Scientist: What is the target?

Colleague: It is a four-helix bundle protein from the Patescibacteria group, possibly one domain of a larger protein. The site is a mostly helical surface mixing hydrophobic and charged side chains.

Scientist: The target sequence is: MTKDKWHKMSLAQQMGNIGSEVYRLINSKEKGDSKSAQSSFIRALELIDLTIEDKRWKGRLFEILRLREIICNFYLDKNVYNVSVENLNKYFIPFALISNQRILQ

The starting nanobody, numbered sequentially along its chain, is: QVQLVESGGGLVQAGDSLRLACAASGITFNLYNMGWFRQAPGKEREYIARIRPISGSTYYADSVKGRYTISRDNAKNTAYLQMNSLKPEDTANYYCAAVSLLYLRFRESNVDYWGQGTQVTVSS

Here is the predicted structure of the unmutated complex.
Amino acid sequence: MTKDKWHKMSLAQQMGNIGSEVYRLINSKEKGDSKSAQSSFIRALELIDLTIEDKRWKGRLFEILRLREIICNFYLDKNVYNVSVENLNKYFIPFALISNQRILQ
Amino acid sequence: QVQLVESGGGLVQAGDSLRLACAASGITFNLYNMGWFRQAPGKEREYIARIRPISGSTYYADSVKGRYTISRDNAKNTAYLQMNSLKPEDTANYYCAAVSLLYLRFRESNVDYWGQGTQVTVSS
Repeated sequence: MTKDKWHKMSLAQQMGNIGSEVYRLINSKEKGDSKSAQSSFIRALELIDLTIEDKRWKGRLFEILRLREIICNFYLDKNVYNVSVENLNKYFIPFALISNQRILQ
Repeated sequence: QVQLVESGGGLVQAGDSLRLACAASGITFNLYNMGWFRQAPGKEREYIARIRPISGSTYYADSVKGRYTISRDNAKNTAYLQMNSLKPEDTANYYCAAVSLLYLRFRESNVDYWGQGTQVTVSS
């Protein structure tokens, strides 16, 4: 994914893609599939770092940086933020709904 | 035990090319951004390049942009630095560095592992 292509996407589209990787990460960890969990974790971080570089979202940067920390701590089995799997998945749902309803191109 | 072993340094003439390699062992290579620093005599260490594990996205310092190319081979746990159009001011000890993906930024204070360094000397 190039930076230019990513930065043409809406926040909902960016977060929808990040959320898909986080969902795969969660499922892979539950199944004990460490290779798939690692791949999804790396992809999620690379995408969210591109979103952090998108200057359109500077007003939400603390939210996005906190999300990054939550994903890292989940992958490492650390419970720093006391965020459940359910709550992590719930964070992405509104973005996925907006993306799916608006992407009729 | 974690090791980063640089190779490929040496003495060359201005205008020549060199390729440095950094072989990593004892780490999960794909969890690390790999990069290169250099330190010329009497100067502070300079961050010059970094490459991400899967996307392959790169960064270059302005001093080397257009002349140096960083790459990695994840199957061989090895990072590379291709150095073209070398100048006497590129003379330095070159260090391979690994920074965990957990850090947002690739910077010296976040380096988890260093190589021992390989000397590059460019004569006029």

How do they meet?

Colleague: In the binder's CDR1, Leu31 rests against target Gln38, Phe41 and Ile42. In CDR2, Ile54 touches target Ile42, and both Ile54 and Ser55 hydrogen-bond to target Glu46. In CDR3, Leu101, Leu102 and Leu104 together cover target Ile42, Arg68, Cys72 and Leu76. All structures and binding effects here are computed estimates, and only experiments could confirm them.

Scientist: With that as the baseline, what do L101F and L102F do together?

Colleague: The mutant scores far below it. Both leucines make backbone hydrogen bonds to target Arg68, whereas the mutant has no reliable pose. Two rings may be too bulky, but neither mutation can be blamed individually.

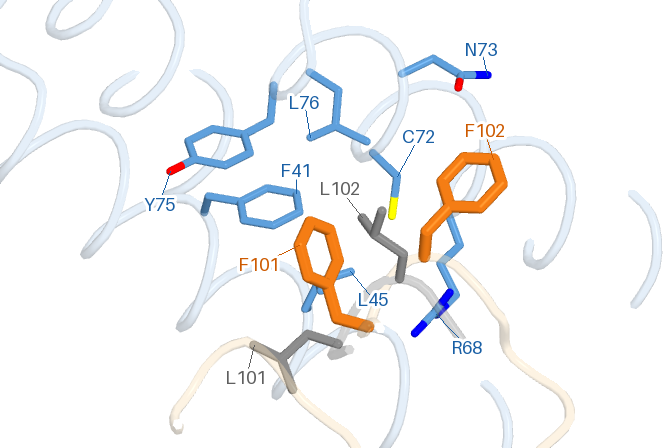
L101F and L102F near target Phe41, Leu45, Arg68, Cys72 and Leu76, with old side chains gray, new ones orange and target residues blue. Only one of the repeated predictions is pictured each time, with dashes for its possible hydrogen bonds; the discussion ignores those that don't recur across predictions.

Scientist: What about L104Y, also in CDR3?

Colleague: It is expected to enhance affinity and becomes the baseline. Leucine lies against target Arg68 alone, while tyrosine also reaches target Asp49, Ile52 and Leu65. The broad ring probably covers hydrophobic surface that leucine leaves exposed.

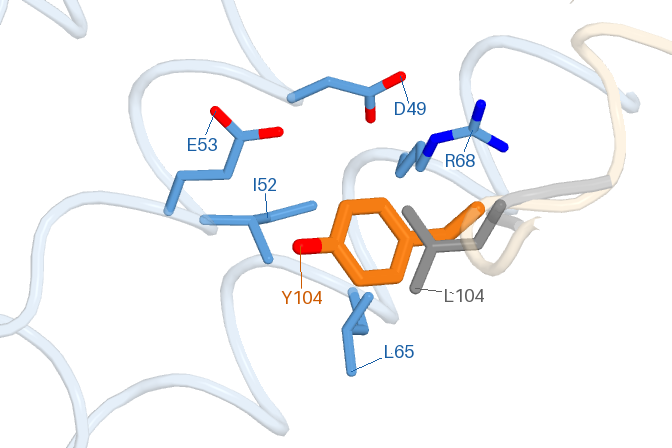
L104Y with target Asp49, Ile52, Glu53, Leu65 and Arg68.

Scientist: And Y104H?

Colleague: It scores about level with the baseline, so tyrosine stays. Histidine keeps target Ile52, Leu65 and Arg68, though target Asp49 loses both this contact and a salt bridge with binder Arg52. A smaller ring seems to do much the same job.

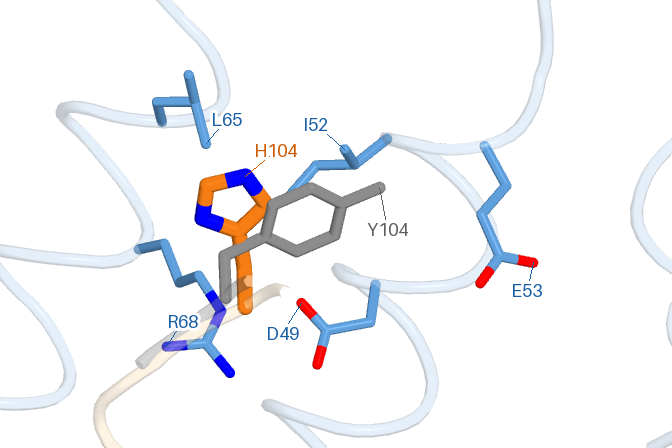
Y104H beside target Asp49, Ile52, Glu53, Leu65 and Arg68.

Scientist: How does L31N fare in CDR1?

Colleague: It is predicted to weaken binding, and Leu31 stays. Leucine packs against target Ile42, but asparagine only grazes that residue and Gln38. A polar amide is probably a poor partner for this hydrophobic spot.

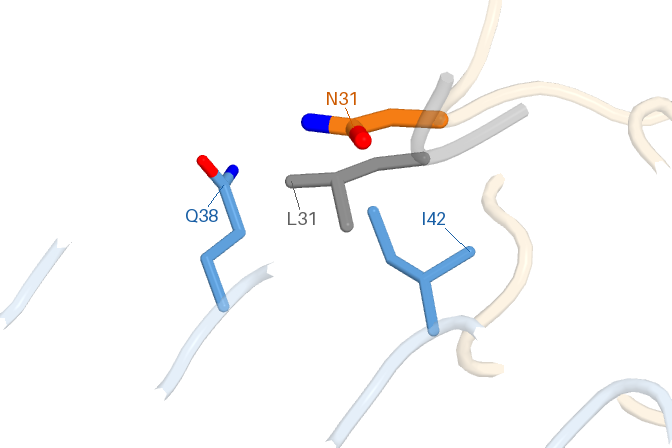
L31N next to target Gln38 and Ile42.

Scientist: What happens with S55G in CDR2?

Colleague: Affinity is expected to fall, so serine is kept. It hydrogen-bonds to target Glu46 through both backbone and side chain, while the glycine mutant has no dependable pose. Losing the hydroxyl and loosening the loop could both contribute.

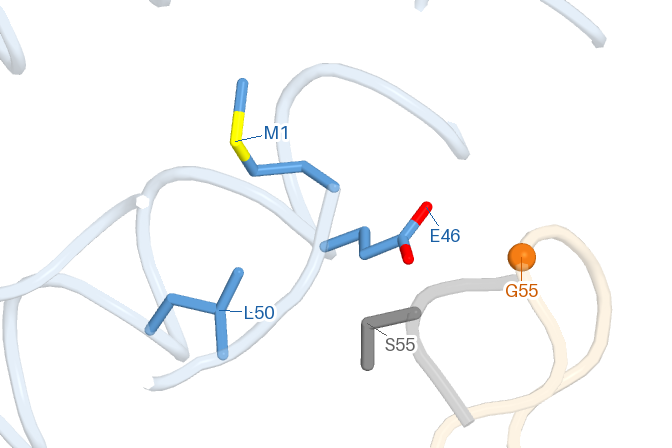
S55G with target Met1, Glu46 and Leu50.

Scientist: Suppose S55K is combined with Y103F in CDR3.

Colleague: The pair is predicted to weaken binding sharply and is dropped. Binder Ser55 gives up the hydroxyl that bonds to target Glu46, and binder Tyr103 only brushes target Arg68 to begin with. No trustworthy pose emerges, and the two effects cannot be separated.

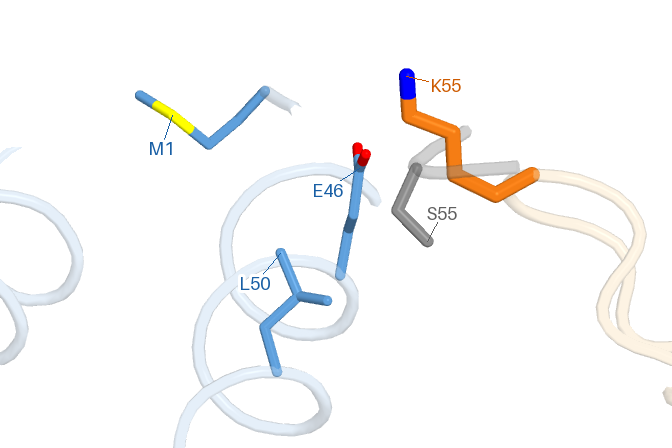
S55K near target Met1, Glu46 and Leu50.

Scientist: What about I54L with S57N, both in CDR2?

Colleague: Together they are expected to enhance affinity greatly, and both enter the baseline. Binder Leu54 keeps isoleucine's contact with target Ile42 and makes a backbone hydrogen bond to Glu46. Binder Ser57 bonds to target Glu53, whereas asparagine bonds to the backbone of target Met1. Binder Pro53 also gains contact with target Ile42. The loop may sit better overall, though this mutant cannot divide the credit.

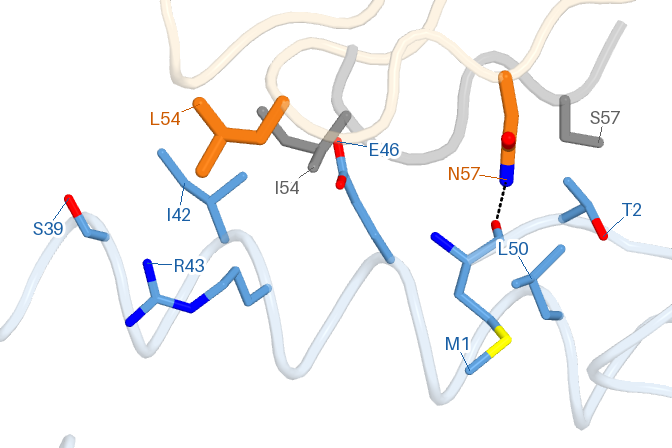
I54L and S57N with target Met1, Thr2, Ser39, Ile42, Arg43, Glu46 and Leu50.

Scientist: And Y103I?

Colleague: That scores below the new baseline, so Tyr103 remains. Either side chain makes only glancing contact with target Arg68, and farther away, binder Pro53 loses touch with target Glu46. The local contacts don't explain the drop.

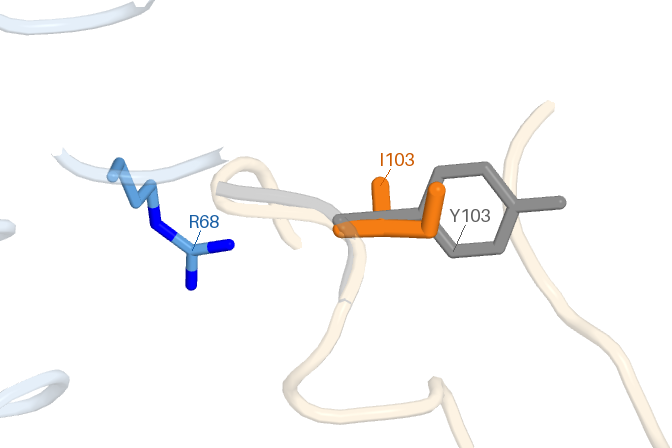
Y103I beside target Arg68.

Scientist: What does L102F do alone?

Colleague: It is expected to reduce affinity and is not kept. Phenylalanine retains leucine's contacts with target Arg68, Cys72 and Leu76 and adds Phe41, but binder Asn57 loses its bond to target Met1. The larger ring may shift the binder at a cost elsewhere.

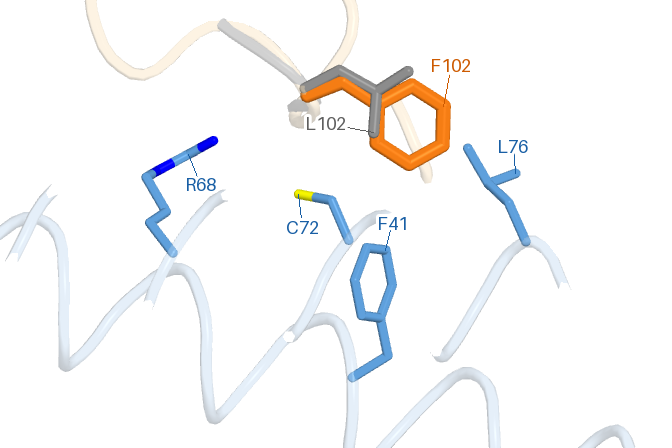
L102F among target Phe41, Arg68, Cys72 and Leu76.

Scientist: How about L54R?

Colleague: Predicted binding weakens substantially, and Leu54 stays. Arginine preserves the contacts with target Ile42 and Glu46 but brings its positive charge close to target Arg43. Repulsion is a likely cause, and binder Pro53 also comes away from target Ile42.

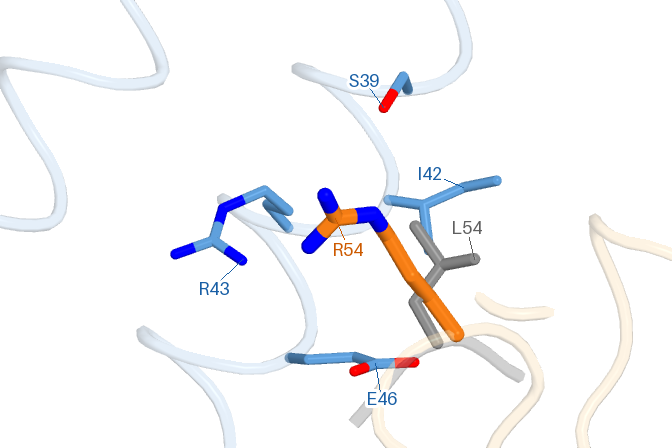
L54R with target Ser39, Ile42, Arg43 and Glu46.

Scientist: What is the effect of L101V?

Colleague: It is predicted to strengthen binding and joins the baseline. Valine keeps the backbone bond to target Arg68 and packs against target Leu45 instead of Ile42. Binder Leu102 now reaches target Phe41, although binder Arg52 loses its salt bridge with target Asp49. The shorter side chain may let CDR3 settle more snugly.

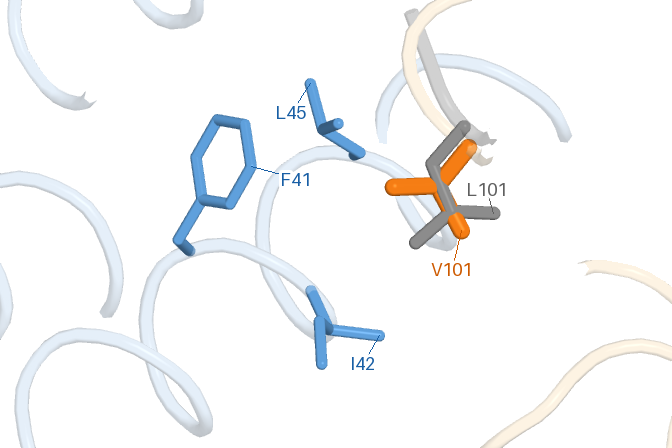
L101V near target Phe41, Ile42 and Leu45.

Scientist: And Y104K?

Colleague: The mutant scores far below the baseline and is discarded. Tyrosine covers target Ile52, Leu65 and Arg68, while lysine yields no reliable pose. It lacks the flat ring shared by tyrosine and histidine, and target Arg68 may repel its charge.

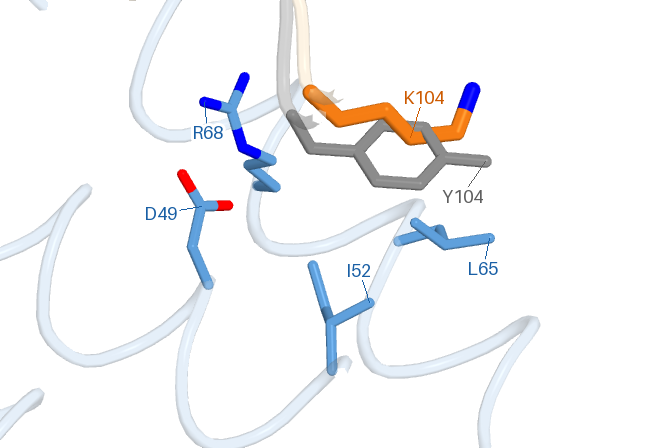
Y104K with target Asp49, Ile52, Leu65 and Arg68.

Scientist: What if L54I restores the original residue?

Colleague: That is expected to reduce affinity, so leucine is retained. Isoleucine keeps the contacts with target Ile42 and Glu46 and even adds Ser39 and Arg43, so its branching near the backbone may simply fit less well. Because binder Asn57 is unchanged, this comparison supports a benefit from Leu54 itself.

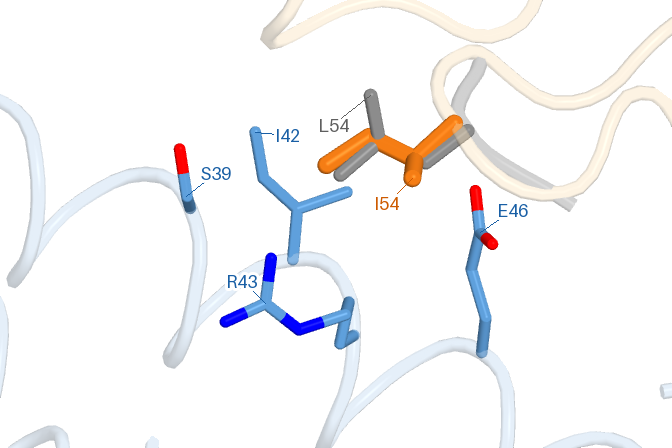
L54I beside target Ser39, Ile42, Arg43 and Glu46.

Scientist: How does L31T compare?

Colleague: It scores far lower and is not adopted. Leucine rests on target Gln38 and Ile42, but the mutant takes a different pose, with threonine against target Ile93. A short, partly polar side chain may be unable to hold CDR1 in place.

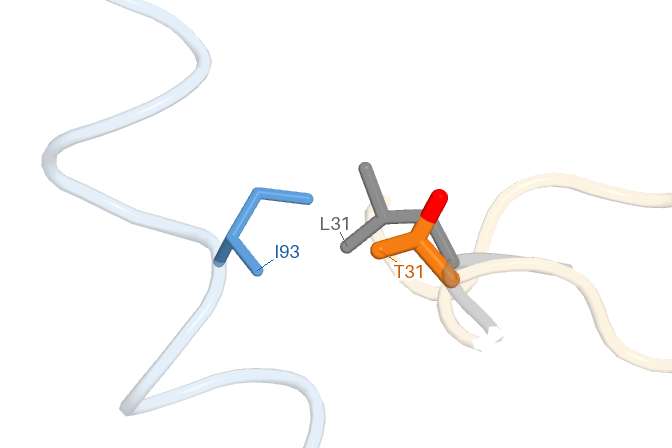
L31T near target Ile93, with the old binder laid onto the new pose.

Scientist: What about S55N?

Colleague: It is predicted to weaken binding greatly, so Ser55 stays. Asparagine keeps the backbone bond to target Glu46, but its side chain merely lies against the glutamate without bonding. Binder Asn57 loses target Met1 too, though binder Arg52 regains target Asp49. As with glycine, the missing hydroxyl probably matters.

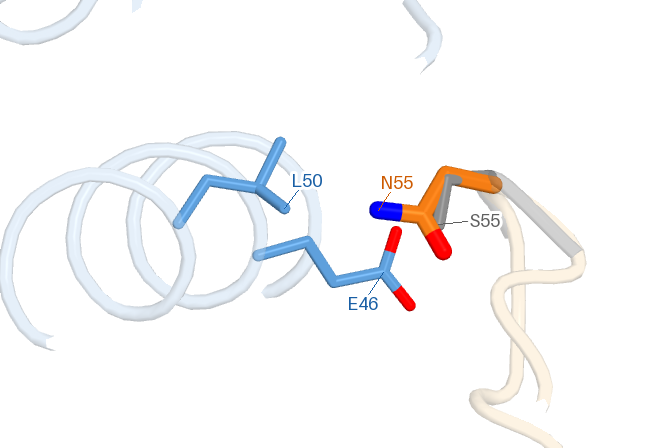
S55N with target Glu46 and Leu50.

Scientist: And P53T, in the same loop?

Colleague: Expected affinity drops, and proline is kept. It sits against target Ile42 and Glu46, whereas threonine makes no lasting contact. Binder Arg52 and Asn57 lose contacts as well, suggesting that proline's rigidity helps shape CDR2.

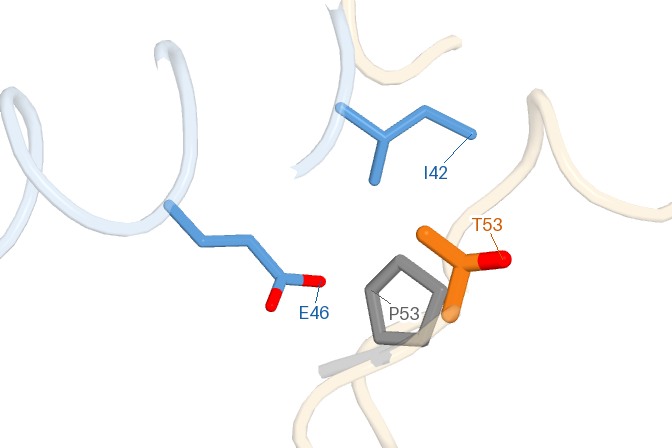
P53T near target Ile42 and Glu46.

Scientist: What does L31K do?

Colleague: It is expected to reduce affinity severely and is set aside. The pose changes, and lysine finds no stable partner in place of target Gln38 and Ile42. Together with asparagine and threonine, this suggests the position needs a hydrophobic side chain.

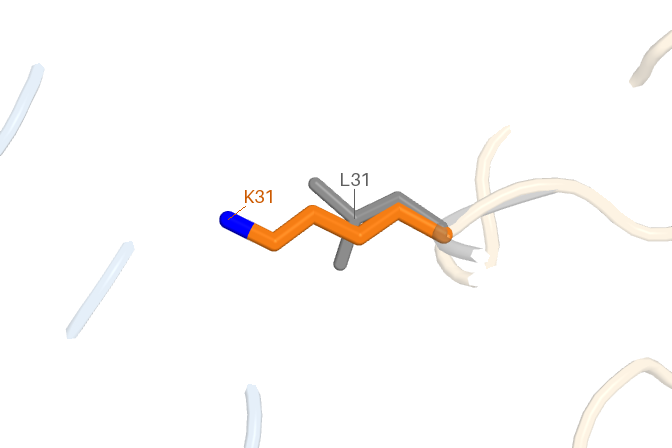
L31K with the old binder laid onto the new pose and no target residue close enough to draw.

Scientist: And V101M?

Colleague: It scores far below the baseline, so valine stays. Methionine keeps the contacts with target Leu45 and Arg68 and adds Ile42, which doesn't by itself explain the loss. Since leucine also trails valine, longer side chains may crowd this spot.

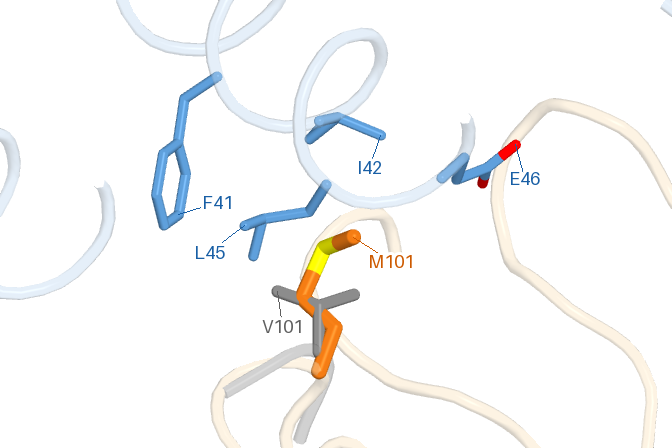
V101M among target Phe41, Ile42, Leu45 and Glu46.

Scientist: Which design comes out best overall?

Colleague: The one carrying I54L, S57N, L101V and L104Y. It scores far above the start, and its interface is predicted with confidence. Its sequence is: QVQLVESGGGLVQAGDSLRLACAASGITFNLYNMGWFRQAPGKEREYIARIRPLSGNTYYADSVKGRYTISRDNAKNTAYLQMNSLKPEDTANYYCAAVSVLYYRFRESNVDYWGQGTQVTVSS

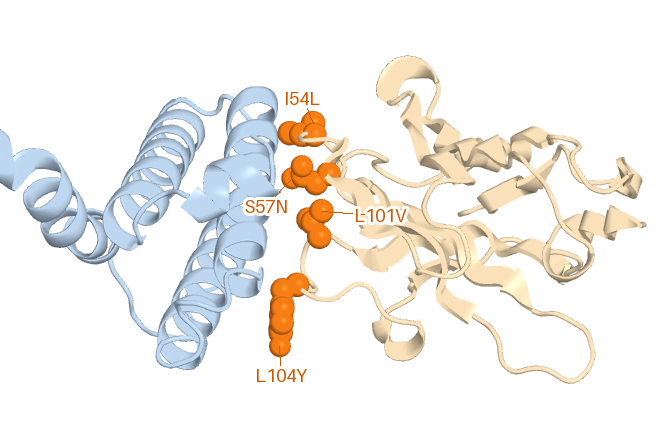
The whole final complex, with the target pale blue, the binder pale orange and side chains that differ from the start as orange spheres.

Scientist: So what does this target want from a binder?

Colleague: The predictions favor closely fitting hydrophobic side chains, supported by hydrogen bonds to target Glu46 and Arg68. Around target Ile42, they favor binder Leu31, a rigid Pro53 and Leu54. Binder position 55 does best with serine's small hydroxyl facing target Glu46. Binder Asn57 bonds to target Met1, although its separate value is untested.

In CDR3, they favor a compact Val101 against target Leu45, Leu102 against target Phe41, Cys72 and Leu76, and tyrosine or histidine at 104 over target Ile52, Leu65 and Arg68. Binder Tyr103 is preferred to isoleucine despite its scant contact.

They argue against polar residues at binder position 31, extra bulk at 101 or 102, and positive charges at 54 or 104, where target arginines lie close. Fit appears to matter more than added contact, since several mutants touch more of the target yet score lower.